The target is an Apple domain-containing protein from Araneoidea: MEECLAYNYKQENGTCQLMPTADLSKAEPDEEFQIIRKKITCIDQPCMHGGTCHDEPTSVNDFRGYKCTCPCGRCGPNCNKLHFGQVENACIYLFNAGYQKVKSQQECMSFCWDTQGCRSADYINSQGACWLNSVTGDEEPLTMDCDKWYPGVAYLFFNCTCDA

We start from this antibody Fv, its heavy (H:) and light (L:) chains each numbered sequentially: VH: EVQLQQSGGELAKPGASVKMSCKSSGYTFTTYNMHWAKQAAGAGLEWIGYIIPKFGSDAYNAAFKGKATLAADKSSSTAYMAAAALTSEDSAVYYCARQDNTPLAYWGQGTTLTVSS VL: DVLMTQAPLTLPVSLGDQASISCRSSQALVPFYGHIFFEWYLQKPGQSPALLIYKVSERFSGVPDRFSGSGSGTDFTLKISRVEAEDLGVYYCFQDAANDITFGGGTKLEIK

The two are predicted to dock like this:
Amino acid sequence: MEECLAYNYKQENGTCQLMPTADLSKAEPDEEFQIIRKKITCIDQPCMHGGTCHDEPTSVNDFRGYKCTCPCGRCGPNCNKLHFGQVENACIYLFNAGYQKVKSQQECMSFCWDTQGCRSADYINSQGACWLNSVTGDEEPLTMDCDKWYPGVAYLFFNCTCDA
Amino acid sequence: EVQLQQSGGELAKPGASVKMSCKSSGYTFTTYNMHWAKQAAGAGLEWIGYIIPKFGSDAYNAAFKGKATLAADKSSSTAYMAAAALTSEDSAVYYCARQDNTPLAYWGQGTTLTVSS
Amino acid sequence: DVLMTQAPLTLPVSLGDQASISCRSSQALVPFYGHIFFEWYLQKPGQSPALLIYKVSERFSGVPDRFSGSGSGTDFTLKISRVEAEDLGVYYCFQDAANDITFGGGTKLEIK
């Protein structure tokens, strides 16, 4: 994150006051100071996790001079939000590409994202276990009823479509 | 090569707190979980808990909840264990160990804590 | 809470003897994706613990083949076919079942 999202700028001596919030809906005019929202563009590389940045014309009220196109599994204006779904009681038993002890599905899929070759995961909450898979349910049929052997299991997959 | 270098021995008074470290080298710190174990003089190993350095999330043996606090600093590749309200029962050697998938494959050299009266 | 009970607590041997150390869990250790998360560690005098055996029977890198592990359910065994001086120390079993992680109480292998 940049040093500040908004600041009061006094042009006469170049002083800058950090605003406590970037929410300008309650700002009031001040003849000695003007509110300057720092513009962020693609040269600042704001898109995370392999997102593709596109410069965009900005409105006067928007500090984003860019838009990110996020890869499958990432959402948000900077592609920093992990986006995944689950199929309860399902798994891909024989295509394991790794194992990690975790405390949540979020942690499991974050490891999958950062692990080369990981395409999906099986999460077993009773074990805190994250089993990383080299394939997805589109390539290999899910085994249903995996909870017979692995209570609390869920197959986790990256969502390629972000919610509005 | 993988190395876990633990901080030096500690002498503490009852009621005090201590914080010991386990500095990692030779691998990517956030890829593996770090476990801690206690070994009192003449006693066996007792599992304390683990930390997931990638997230800062942790888990504890019930016997150490409220006694031990685990932390990780990604910028220095260092795991920490703190213990509060020390008593003579806390005198022990404390080990860190890296979990490789499932086993504790690499161990630190241990930090000796002595709690005097 | 899975309790791990080792026997014997002390095992005196002569060099060259066979040795057998047992570990019993209070609950069956069931396989997860074909693996039982059960290990043996050796702590030599004045040293940190070191991994010997994982997944019940797999020797860690550099561990001599005179060490073998076996077992299932509640009963697990470490065997040393021919004890050498470097094998002396305390052996610990270990399990990582769900969120319940425990060591056994230890077995001291020592010279008779």
């Amino acid at each position: 994150m940049e040093e500040c999202l908004a600041y009061n700028y006094k042009q006469e001596n170049g002083t800058c006051q950090l605003m406590p919030t970037a929410d300008l809906s309650k700002a009031e005019p001040d003849e000695e100071f003007q509110i300057i929202r720092k513009k962020i563009t693609c040269i600042d590389q704001p898109c995370m996790h392999g997102g593709t940045c596109h410069d965009e014309p900005t409105s006067v009220n928007d500090f984003r001079g860019y838009k990110c196109t996020c890869p499958c599994g990432r959402c948000g204006p900077n592609c920093n939000k992990l986006h995944f779904g689950q199929v309860e009681n399902a798994c891909i038993y024989l295509f394991n590409a790794g194992y990690q002890k975790v405390k949540s599905q979020q942690e499991c899929m974050s490891f999958c994202w950062d692990t080369q070759g990981c395409r999906s995961a099986d999460y077993i909450n009773s074990q805190g276990a994250c089993w990383l898979n080299s394939v997805t349910g589109d390539e290999e049929p899910l085994t249903m009823d995996c909870d017979k052997w692995y209570p609390g299991v869920a197959y986790l997959f990256f969502n390629c479509t972000c919610d509005a | 090569e993988v190395q876990l270098q633990q901080s030096g021995g500690e002498l503490a008074k009852p009621g005090a707190s201590v914080k010991m470290s386990c500095k990692s080298s030779g691998y990517t710190f956030t890829t593996y979980n770090m476990h801690w174990a206690k070994q009192a003089a003449g006693a066996g190993l007792e599992w304390i808990g683990y930390i997931i350095p990638k997230f800062g999330s942790d888990a504890y043996n019930a016997a150490f909840k409220g006694k031990a606090t685990l932390a990780a600093d990604k910028s220095s590749s260092t795991a920490y264990m703190a213990a509060a309200a020390l008593t003579s029962e806390d005198s022990a050697v404390y080990y860190c160990a890296r979990q490789d998938n499932t086993p504790l494959a690499y161990w630190g050299q241990g930090t000796t804590l002595t709690v005097s009266s | 809470d899975v309790l791990m009970t080792q026997a014997p607590l002390t095992l005196p041997v002569s060099l060259g003897d066979q040795a057998s150390i047992s570990c019993r869990s209070s609950q069956a250790l069931v396989p997860f994706y074909g693996h039982i998360f059960f290990e043996w560690y050796l702590q030599k005098p004045g040293q940190s613990p070191a991994l010997l055996i994982y997944k019940v029977s797999e020797r860690f890198s550099g561990v001599p083949d005179r060490f073998s592990g076996s077992g299932s359910g509640t009963d697990f065994t470490l065997k040393i076919s021919r004890v050498e001086a470097e094998d002396l120390g305390v052996y610990y079993c270990f399990q990582d079942a769900a969120n319940d992680i425990t060591f056994g109480g230890g077995t001291k292998l020592e010279i008779k």

Every structure and every effect on binding here is a computer prediction rather than a measurement.

## Round 1: Both CDR1 loops

We begin with phenylalanine in place of H:Thr30, tyrosine in place of L:Phe32 and serine in place of L:Tyr33. On the target, whose residues go unprefixed, H:Thr30 grazes Phe111 and L:Phe32 meets Ile124 and Gln127. L:Tyr33 lies against Tyr93, Trp131 and Tyr150 and hydrogen-bonds to Asp122.

Together, these changes are predicted to disfavor binding. L:Tyr32 takes over the Asp122 bond, but L:Ser33 scarcely reaches the target, so the missing ring may be the cost.

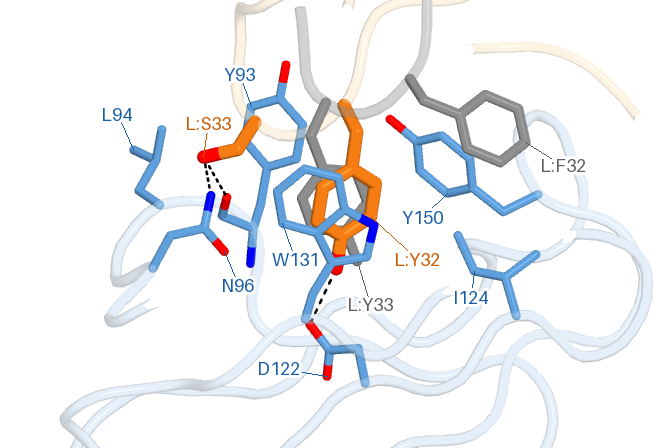
Tyrosine at L:32 and serine at L:33 near Tyr93, Asp122 and Trp131, with old side chains gray, new ones orange and target residues blue. These views use one predicted model apiece and draw its polar contacts as dashes; the text counts only contacts that most of the models share.

## Round 2: Beside Lys101

Next comes lysine in place of H:Tyr50, which rests against Lys101. Predicted affinity declines sharply. No reliable binding arrangement emerges, plausibly because we have traded ring packing for repulsion between positive charges.

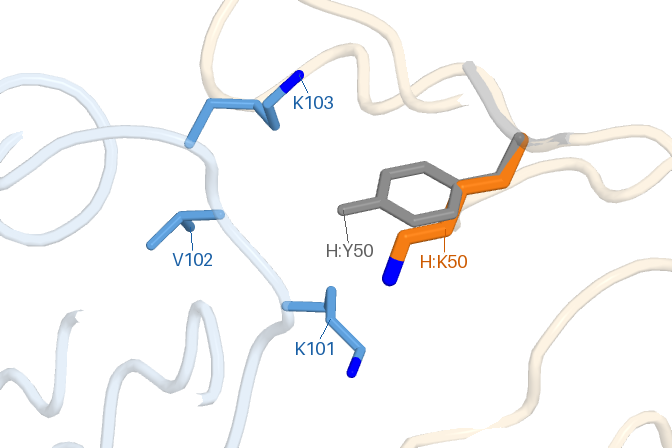
Lysine at H:50 near Lys101 and Lys103, overlaid on the earlier pose.

## Round 3: Three heavy positions, one light

We try glutamate in place of H:Tyr32, phenylalanine in place of H:Tyr50, tryptophan in place of H:Ser57 and asparagine in place of L:Ala97. H:Tyr32 has no stable contact, H:Tyr50 meets Lys101, H:Ser57 hydrogen-bonds to Glu107, and L:Ala97 brushes Gln127.

Modelled engagement wanes greatly, leaving the complex uncertain. Tryptophan may crowd Glu107, though we cannot separate the changes.

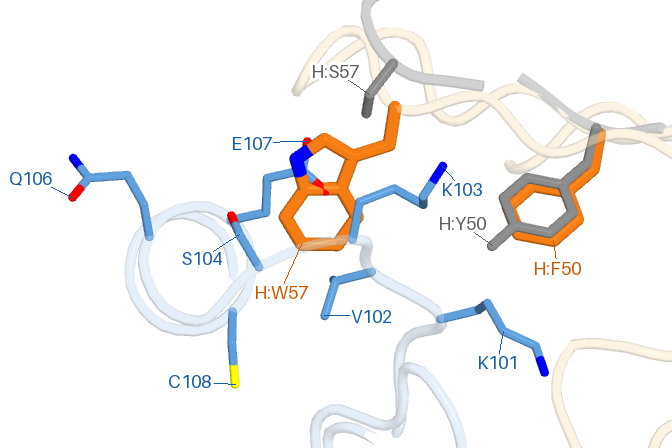
Tryptophan at H:57 and phenylalanine at H:50 near Glu107 and Lys101, overlaid on the earlier pose.

## Round 4: Around Phe111

Now take glycine in place of H:Thr31, arginine in place of H:Lys54, tyrosine in place of H:Phe55 and methionine in place of L:Tyr33. The heavy-chain residues all touch Phe111, H:Thr31 only lightly, and H:Lys54 forms a salt bridge with Asp114. L:Tyr33 sits among the target's aromatic rings.

The affinity prediction is far down. With no dependable structure, we can only suspect that both patches are disturbed.

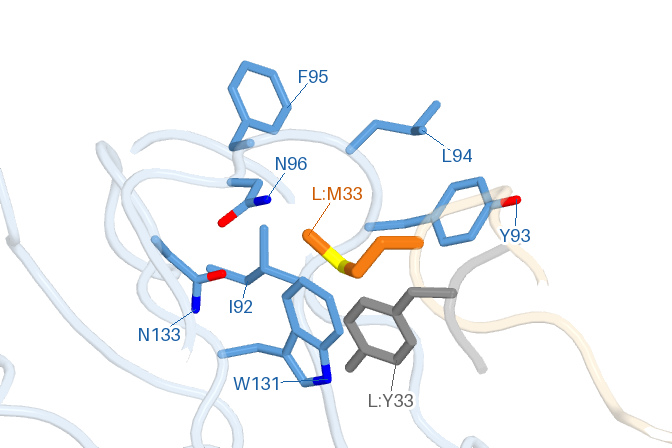
Methionine at L:33 near Tyr93 and Trp131.

## Round 5: Two changes per chain

Here we have glutamine in place of H:Lys54, tyrosine in place of H:Asp58, asparagine in place of L:Phe32 and threonine in place of L:Ala97. The originals, respectively, pair with Asp114, make a backbone hydrogen bond with Lys103, cover Ile124 and graze Gln127.

Applied to the best design so far, this set strongly disfavors predicted binding. Its placement is unclear; losing a charge and a hydrophobic ring could both matter.

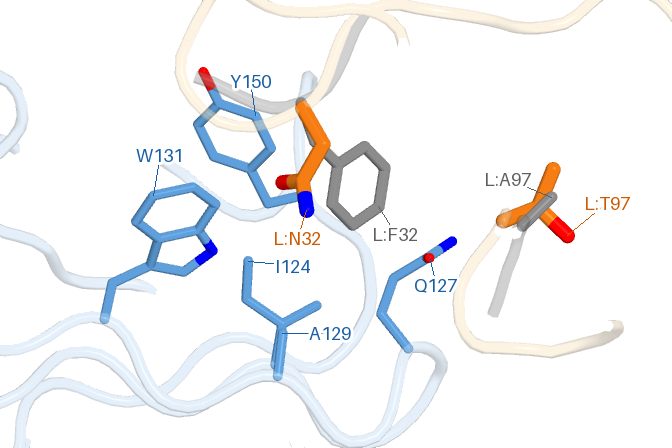
Asparagine at L:32 and threonine at L:97 near Ile124 and Gln127, overlaid on the earlier pose.

## Round 6: Beside Trp131

Consider tyrosine in place of L:Phe37, which leans on Trp131. Computed affinity declines steeply, and the antibody finds no convincing position. We have added just a hydroxyl, so this spot probably lacks room for it or a hydrogen-bond partner.

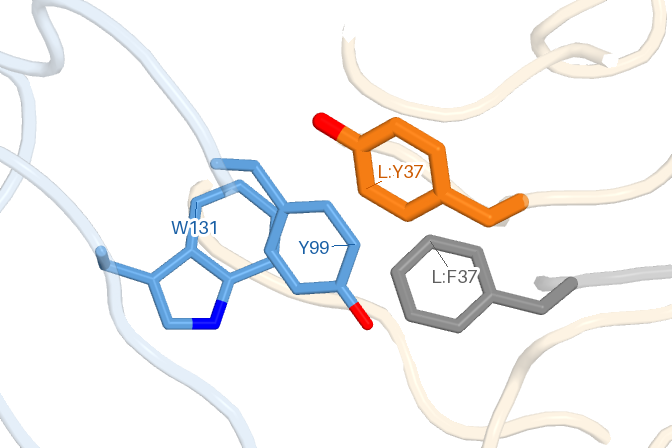
Tyrosine at L:37 near Tyr99 and Trp131.

## Round 7: Three ring side chains

We put arginine in place of H:Tyr32, isoleucine in place of H:Tyr50 and aspartate in place of L:His35. H:Tyr32 has no regular partner, H:Tyr50 supports Lys101, and L:His35 skims Trp131.

Predicted engagement wanes severely, with no trustworthy contacts to read. Losing H:Tyr50 is a reasonable suspect, given round 2.

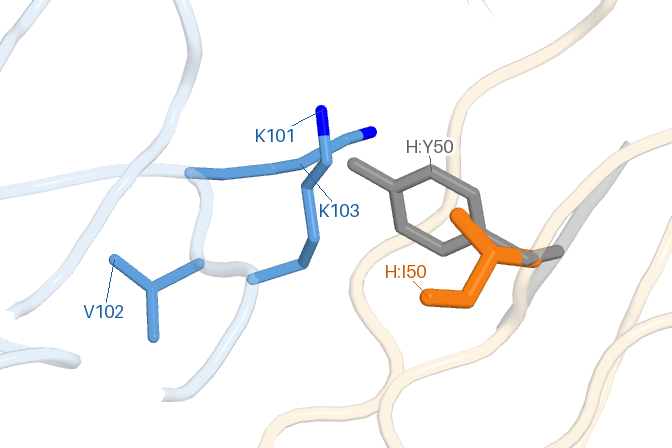
Isoleucine at H:50 near Lys101, Val102 and Lys103.

## Round 8: Beside Asp122

Now consider phenylalanine in place of L:Tyr33, which hydrogen-bonds to Asp122 amid Tyr93, Trp131 and Tyr150. The affinity prediction is up, and this becomes the best design so far.

The ring keeps its aromatic neighbors and now also presses against Cys91, Asn96, Asp122 and Ile124. The Asp122 bond goes, while a backbone hydrogen bond with Tyr150 appears. Burying a hydroxyl means stripping away its water, and without that group the ring probably settles in more easily.

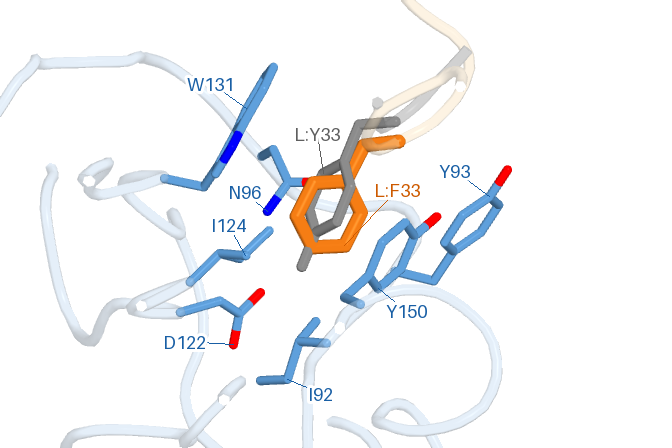
Phenylalanine at L:33 among Tyr93, Asp122, Trp131 and Tyr150.

## Round 9: In CDR-L3

Keeping L:Phe33, we try lysine in place of L:Asn99, which lightly touches Lys101, Gln127 and Gly128. This change is predicted to disfavor binding. The lysine only brushes Asn125 and Ser126. Repulsion from Lys101 is possible, but such faint contacts explain little.

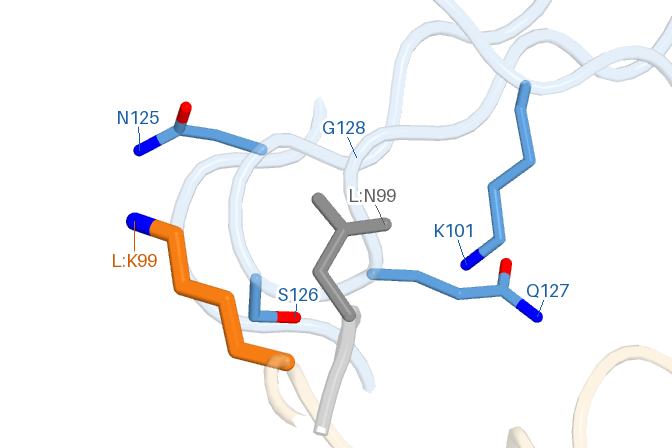
Lysine at L:99 near Lys101, Asn125 and Ser126.

## Round 10: Three asparagines and a ring

Next come serine in place of H:Asn33, glycine in place of H:Asn101, methionine in place of L:Phe32 and proline in place of L:Asn99. H:Asn33 hydrogen-bonds to the Lys101 backbone, while the other asparagines merely skim the target. L:Phe32 now meets Ile124, Gln127, Trp131 and Tyr150.

Predicted affinity holds about steady, and we keep none of these. Serine loses the hydrogen bond, but methionine still covers Ile124 and Trp131, and L:Ala97 gains a backbone bond with Gln127. Gains and losses may cancel.

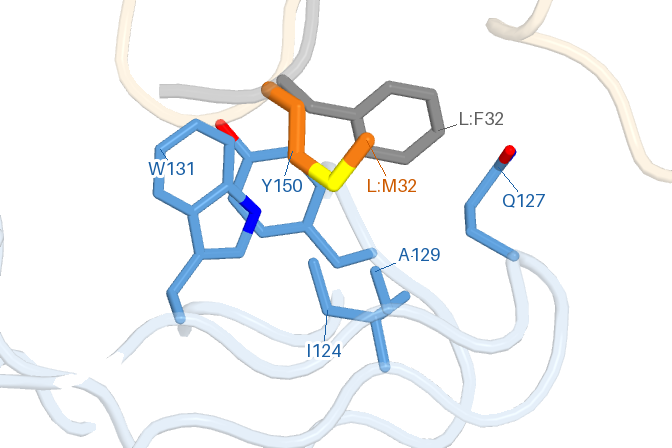
Methionine at L:32 near Ile124, Ala129 and Trp131.

## Round 11: Around Trp131 and beyond

We try isoleucine in place of H:Met34, asparagine in place of L:His35, leucine in place of L:Phe37 and tryptophan in place of L:Ala97. L:His35 and L:Phe37 lie against Trp131, the latter also against Tyr99; the others make no lasting contact.

Modelled engagement intensifies, and we carry all four forward. These positions keep the same partners, while L:Asp96 gains a hydrogen bond to Tyr99 and L:Asn99 settles against Gln127. Smaller side chains may let the loops adjust, but no single change can take the credit.

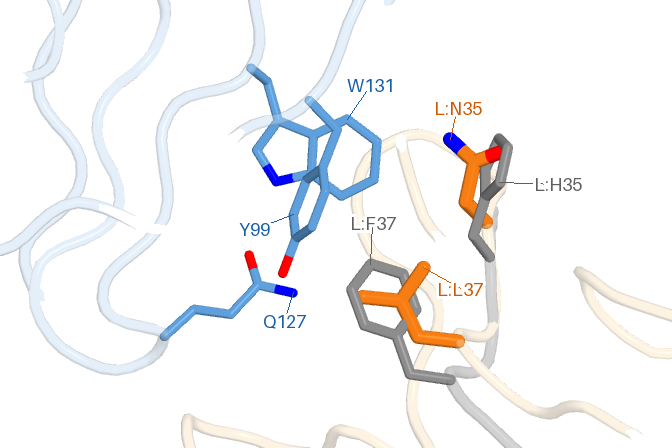
Leucine at L:37 and asparagine at L:35 near Tyr99 and Trp131.

## Round 12: Backbone contacts

Now take alanine in place of H:Thr31, threonine in place of H:Asp58, serine in place of H:Asn101 and methionine in place of L:Ala98. The first three originals make hydrogen bonds involving backbone atoms with Gln100, Lys103 and Tyr99, respectively. L:Ala98 grazes Ser126 and Gln127.

Expected affinity is far down, and the geometry is unresolved. Disturbed hydrogen bonds or methionine's bulk could be responsible.

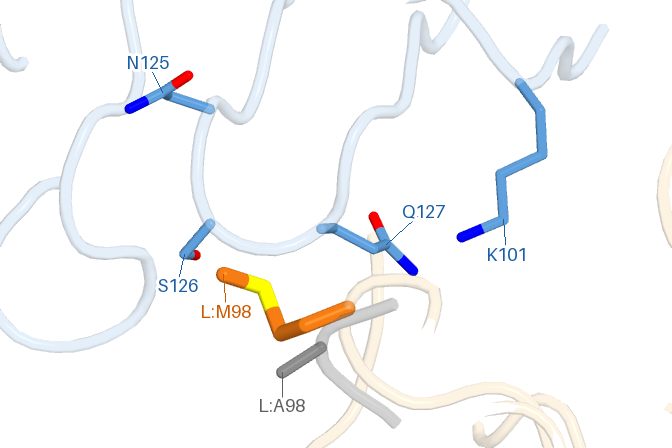
Methionine at L:98 near Ser126 and Gln127, overlaid on the earlier pose.

## Round 13: Around Tyr99

We put proline in place of H:Asn101, tyrosine in place of L:Phe32 and asparagine in place of L:Asp96. H:Asn101 and L:Asp96 hydrogen-bond to Tyr99, L:Asp96 also forms a salt bridge with Lys101, and L:Phe32 covers Ile124 and Trp131.

The combination heavily disfavors predicted binding and yields no credible complex. Asparagine cannot preserve the salt bridge, and proline may distort CDR-H3, but neither is tested alone.

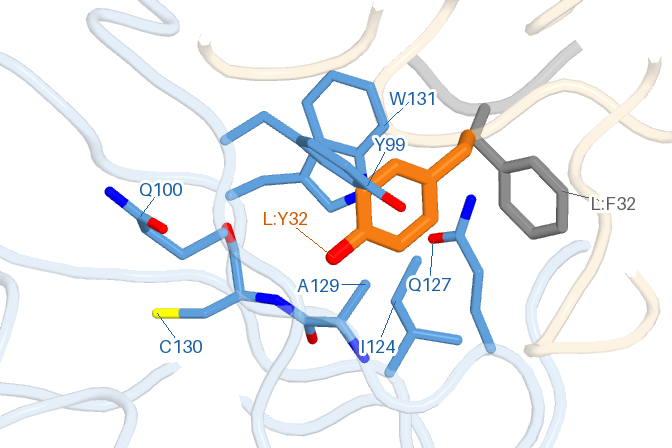
Tyrosine at L:32 near Ile124, Gln127 and Trp131, overlaid on the earlier pose.

## Round 14: Three loops

Here we have threonine in place of H:Tyr50, serine in place of H:Ala59, tyrosine in place of L:Phe33 and glycine in place of L:Asn99. H:Tyr50 and L:Asn99 contact Lys101, H:Ala59 brushes Lys103, and L:Phe33 fills the aromatic patch.

Computed affinity declines greatly, with no settled placement. Rounds 2 and 8 suggest that removing H:Tyr50 and restoring the hydroxyl at L:33 both contribute.

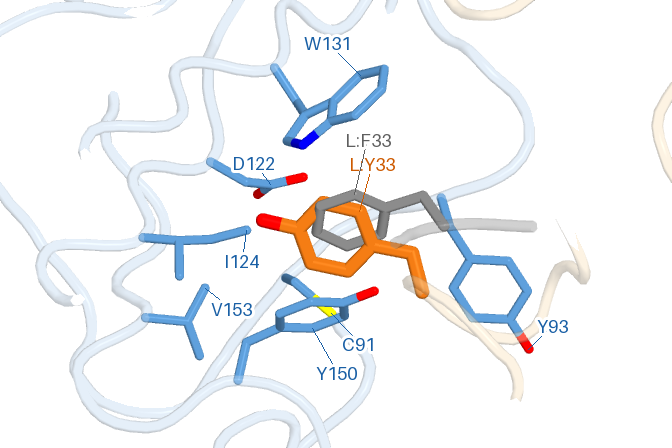
Tyrosine at L:33 near Tyr93, Asp122 and Tyr150.

## Round 15: Beside Asp114

Next is asparagine in place of H:Lys54, which lies along Ser110 and Phe111 and pairs with Asp114. Predicted engagement wanes. Asparagine only just reaches Ser110 and Asp114, so this helix likely favors both lysine's length and its charge.

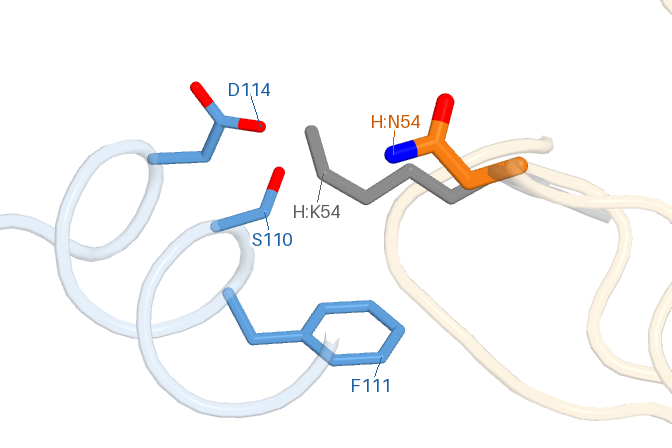
Asparagine at H:54 near Ser110, Phe111 and Asp114.

## Round 16: Hydrophobic exchanges

We try isoleucine in place of L:Phe32, leucine in place of L:Phe38 and leucine in place of L:Ile101. L:Phe32 meets Ile124, Gln127, Trp131 and Tyr150, L:Phe38 has no consistent contact, and L:Ile101 grazes Lys101.

The affinity prediction is up, and all three stay. L:Ile32 keeps those partners except Ile124, the leucines add none, and L:Phe33 regains an Asn96 contact lost in round 11. CDR-L1 may fit more snugly, though the contacts do not clearly explain the gain.

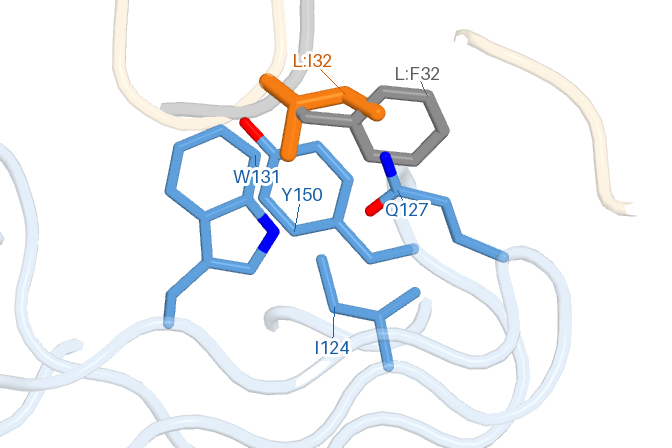
Isoleucine at L:32 near Gln127, Trp131 and Tyr150.

## Round 17: Polar replacements

Now come serine in place of H:Asn33, threonine in place of H:Ser57 and glutamate in place of L:Ile32. H:Asn33 bonds to the Lys101 backbone and H:Ser57 to Glu107, while L:Ile32 rests on Gln127, Trp131 and Tyr150.

Applied to the best design so far, these strongly disfavor predicted binding. Serine shifts to Gln100, threonine keeps the Glu107 bond, and glutamate hydrogen-bonds to Trp131, but H:Ile52 and H:Lys54 lose their packing against Phe111. That loss, plus a charge on a hydrophobic surface, may outweigh the new bonds.

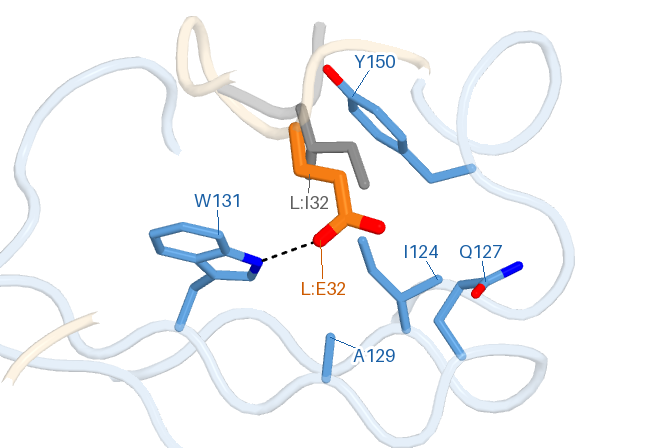
Glutamate at L:32 near Ile124 and Trp131.

## What this target wants

The overall best design comes from round 16 and carries the changes of rounds 8, 11 and 16. It has a confidently modelled interface and is predicted to bind far better than the start.

Here is its sequence: VH: EVQLQQSGGELAKPGASVKMSCKSSGYTFTTYNIHWAKQAAGAGLEWIGYIIPKFGSDAYNAAFKGKATLAADKSSSTAYMAAAALTSEDSAVYYCARQDNTPLAYWGQGTTLTVSS VL: DVLMTQAPLTLPVSLGDQASISCRSSQALVPIFGNILLEWYLQKPGQSPALLIYKVSERFSGVPDRFSGSGSGTDFTLKISRVEAEDLGVYYCFQDWANDLTFGGGTKLEIK

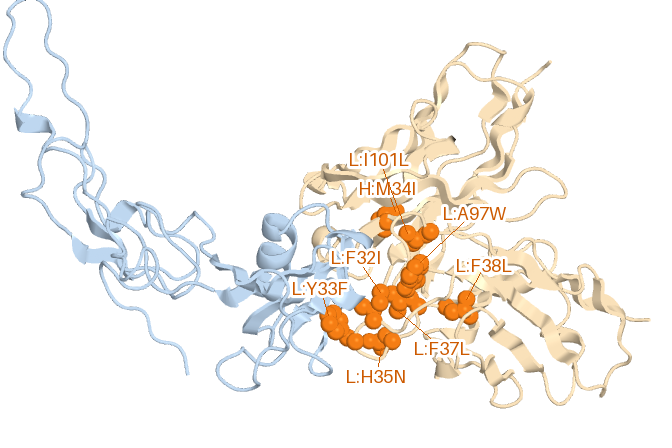
The final complex, with the target pale blue, the antibody pale orange and changed side chains as orange spheres.

On the aromatic patch around Trp131, the predictions favor hydrophobic side chains from CDR-L1. The clearest case is phenylalanine at L:33. Isoleucine at L:32 and leucine at L:37 also suit it, alongside asparagine at L:35, though each is tested only in combination.

Around Lys101, they favor keeping tyrosine at H:50 and, less certainly, a negative charge at L:96 and the backbone hydrogen bonds involving H:Thr31 and H:Asn101. Along the helix, they favor a long, positive lysine at H:54 facing Asp114, with hydrophobic H:Ile52 and H:Phe55 retained against Phe111.

They argue against tyrosine at L:33 or L:37, lysine at H:50 or L:99, and a short, neutral residue at H:54. Polar replacements at L:32 also deserve caution, since every combination containing one is predicted to bind worse.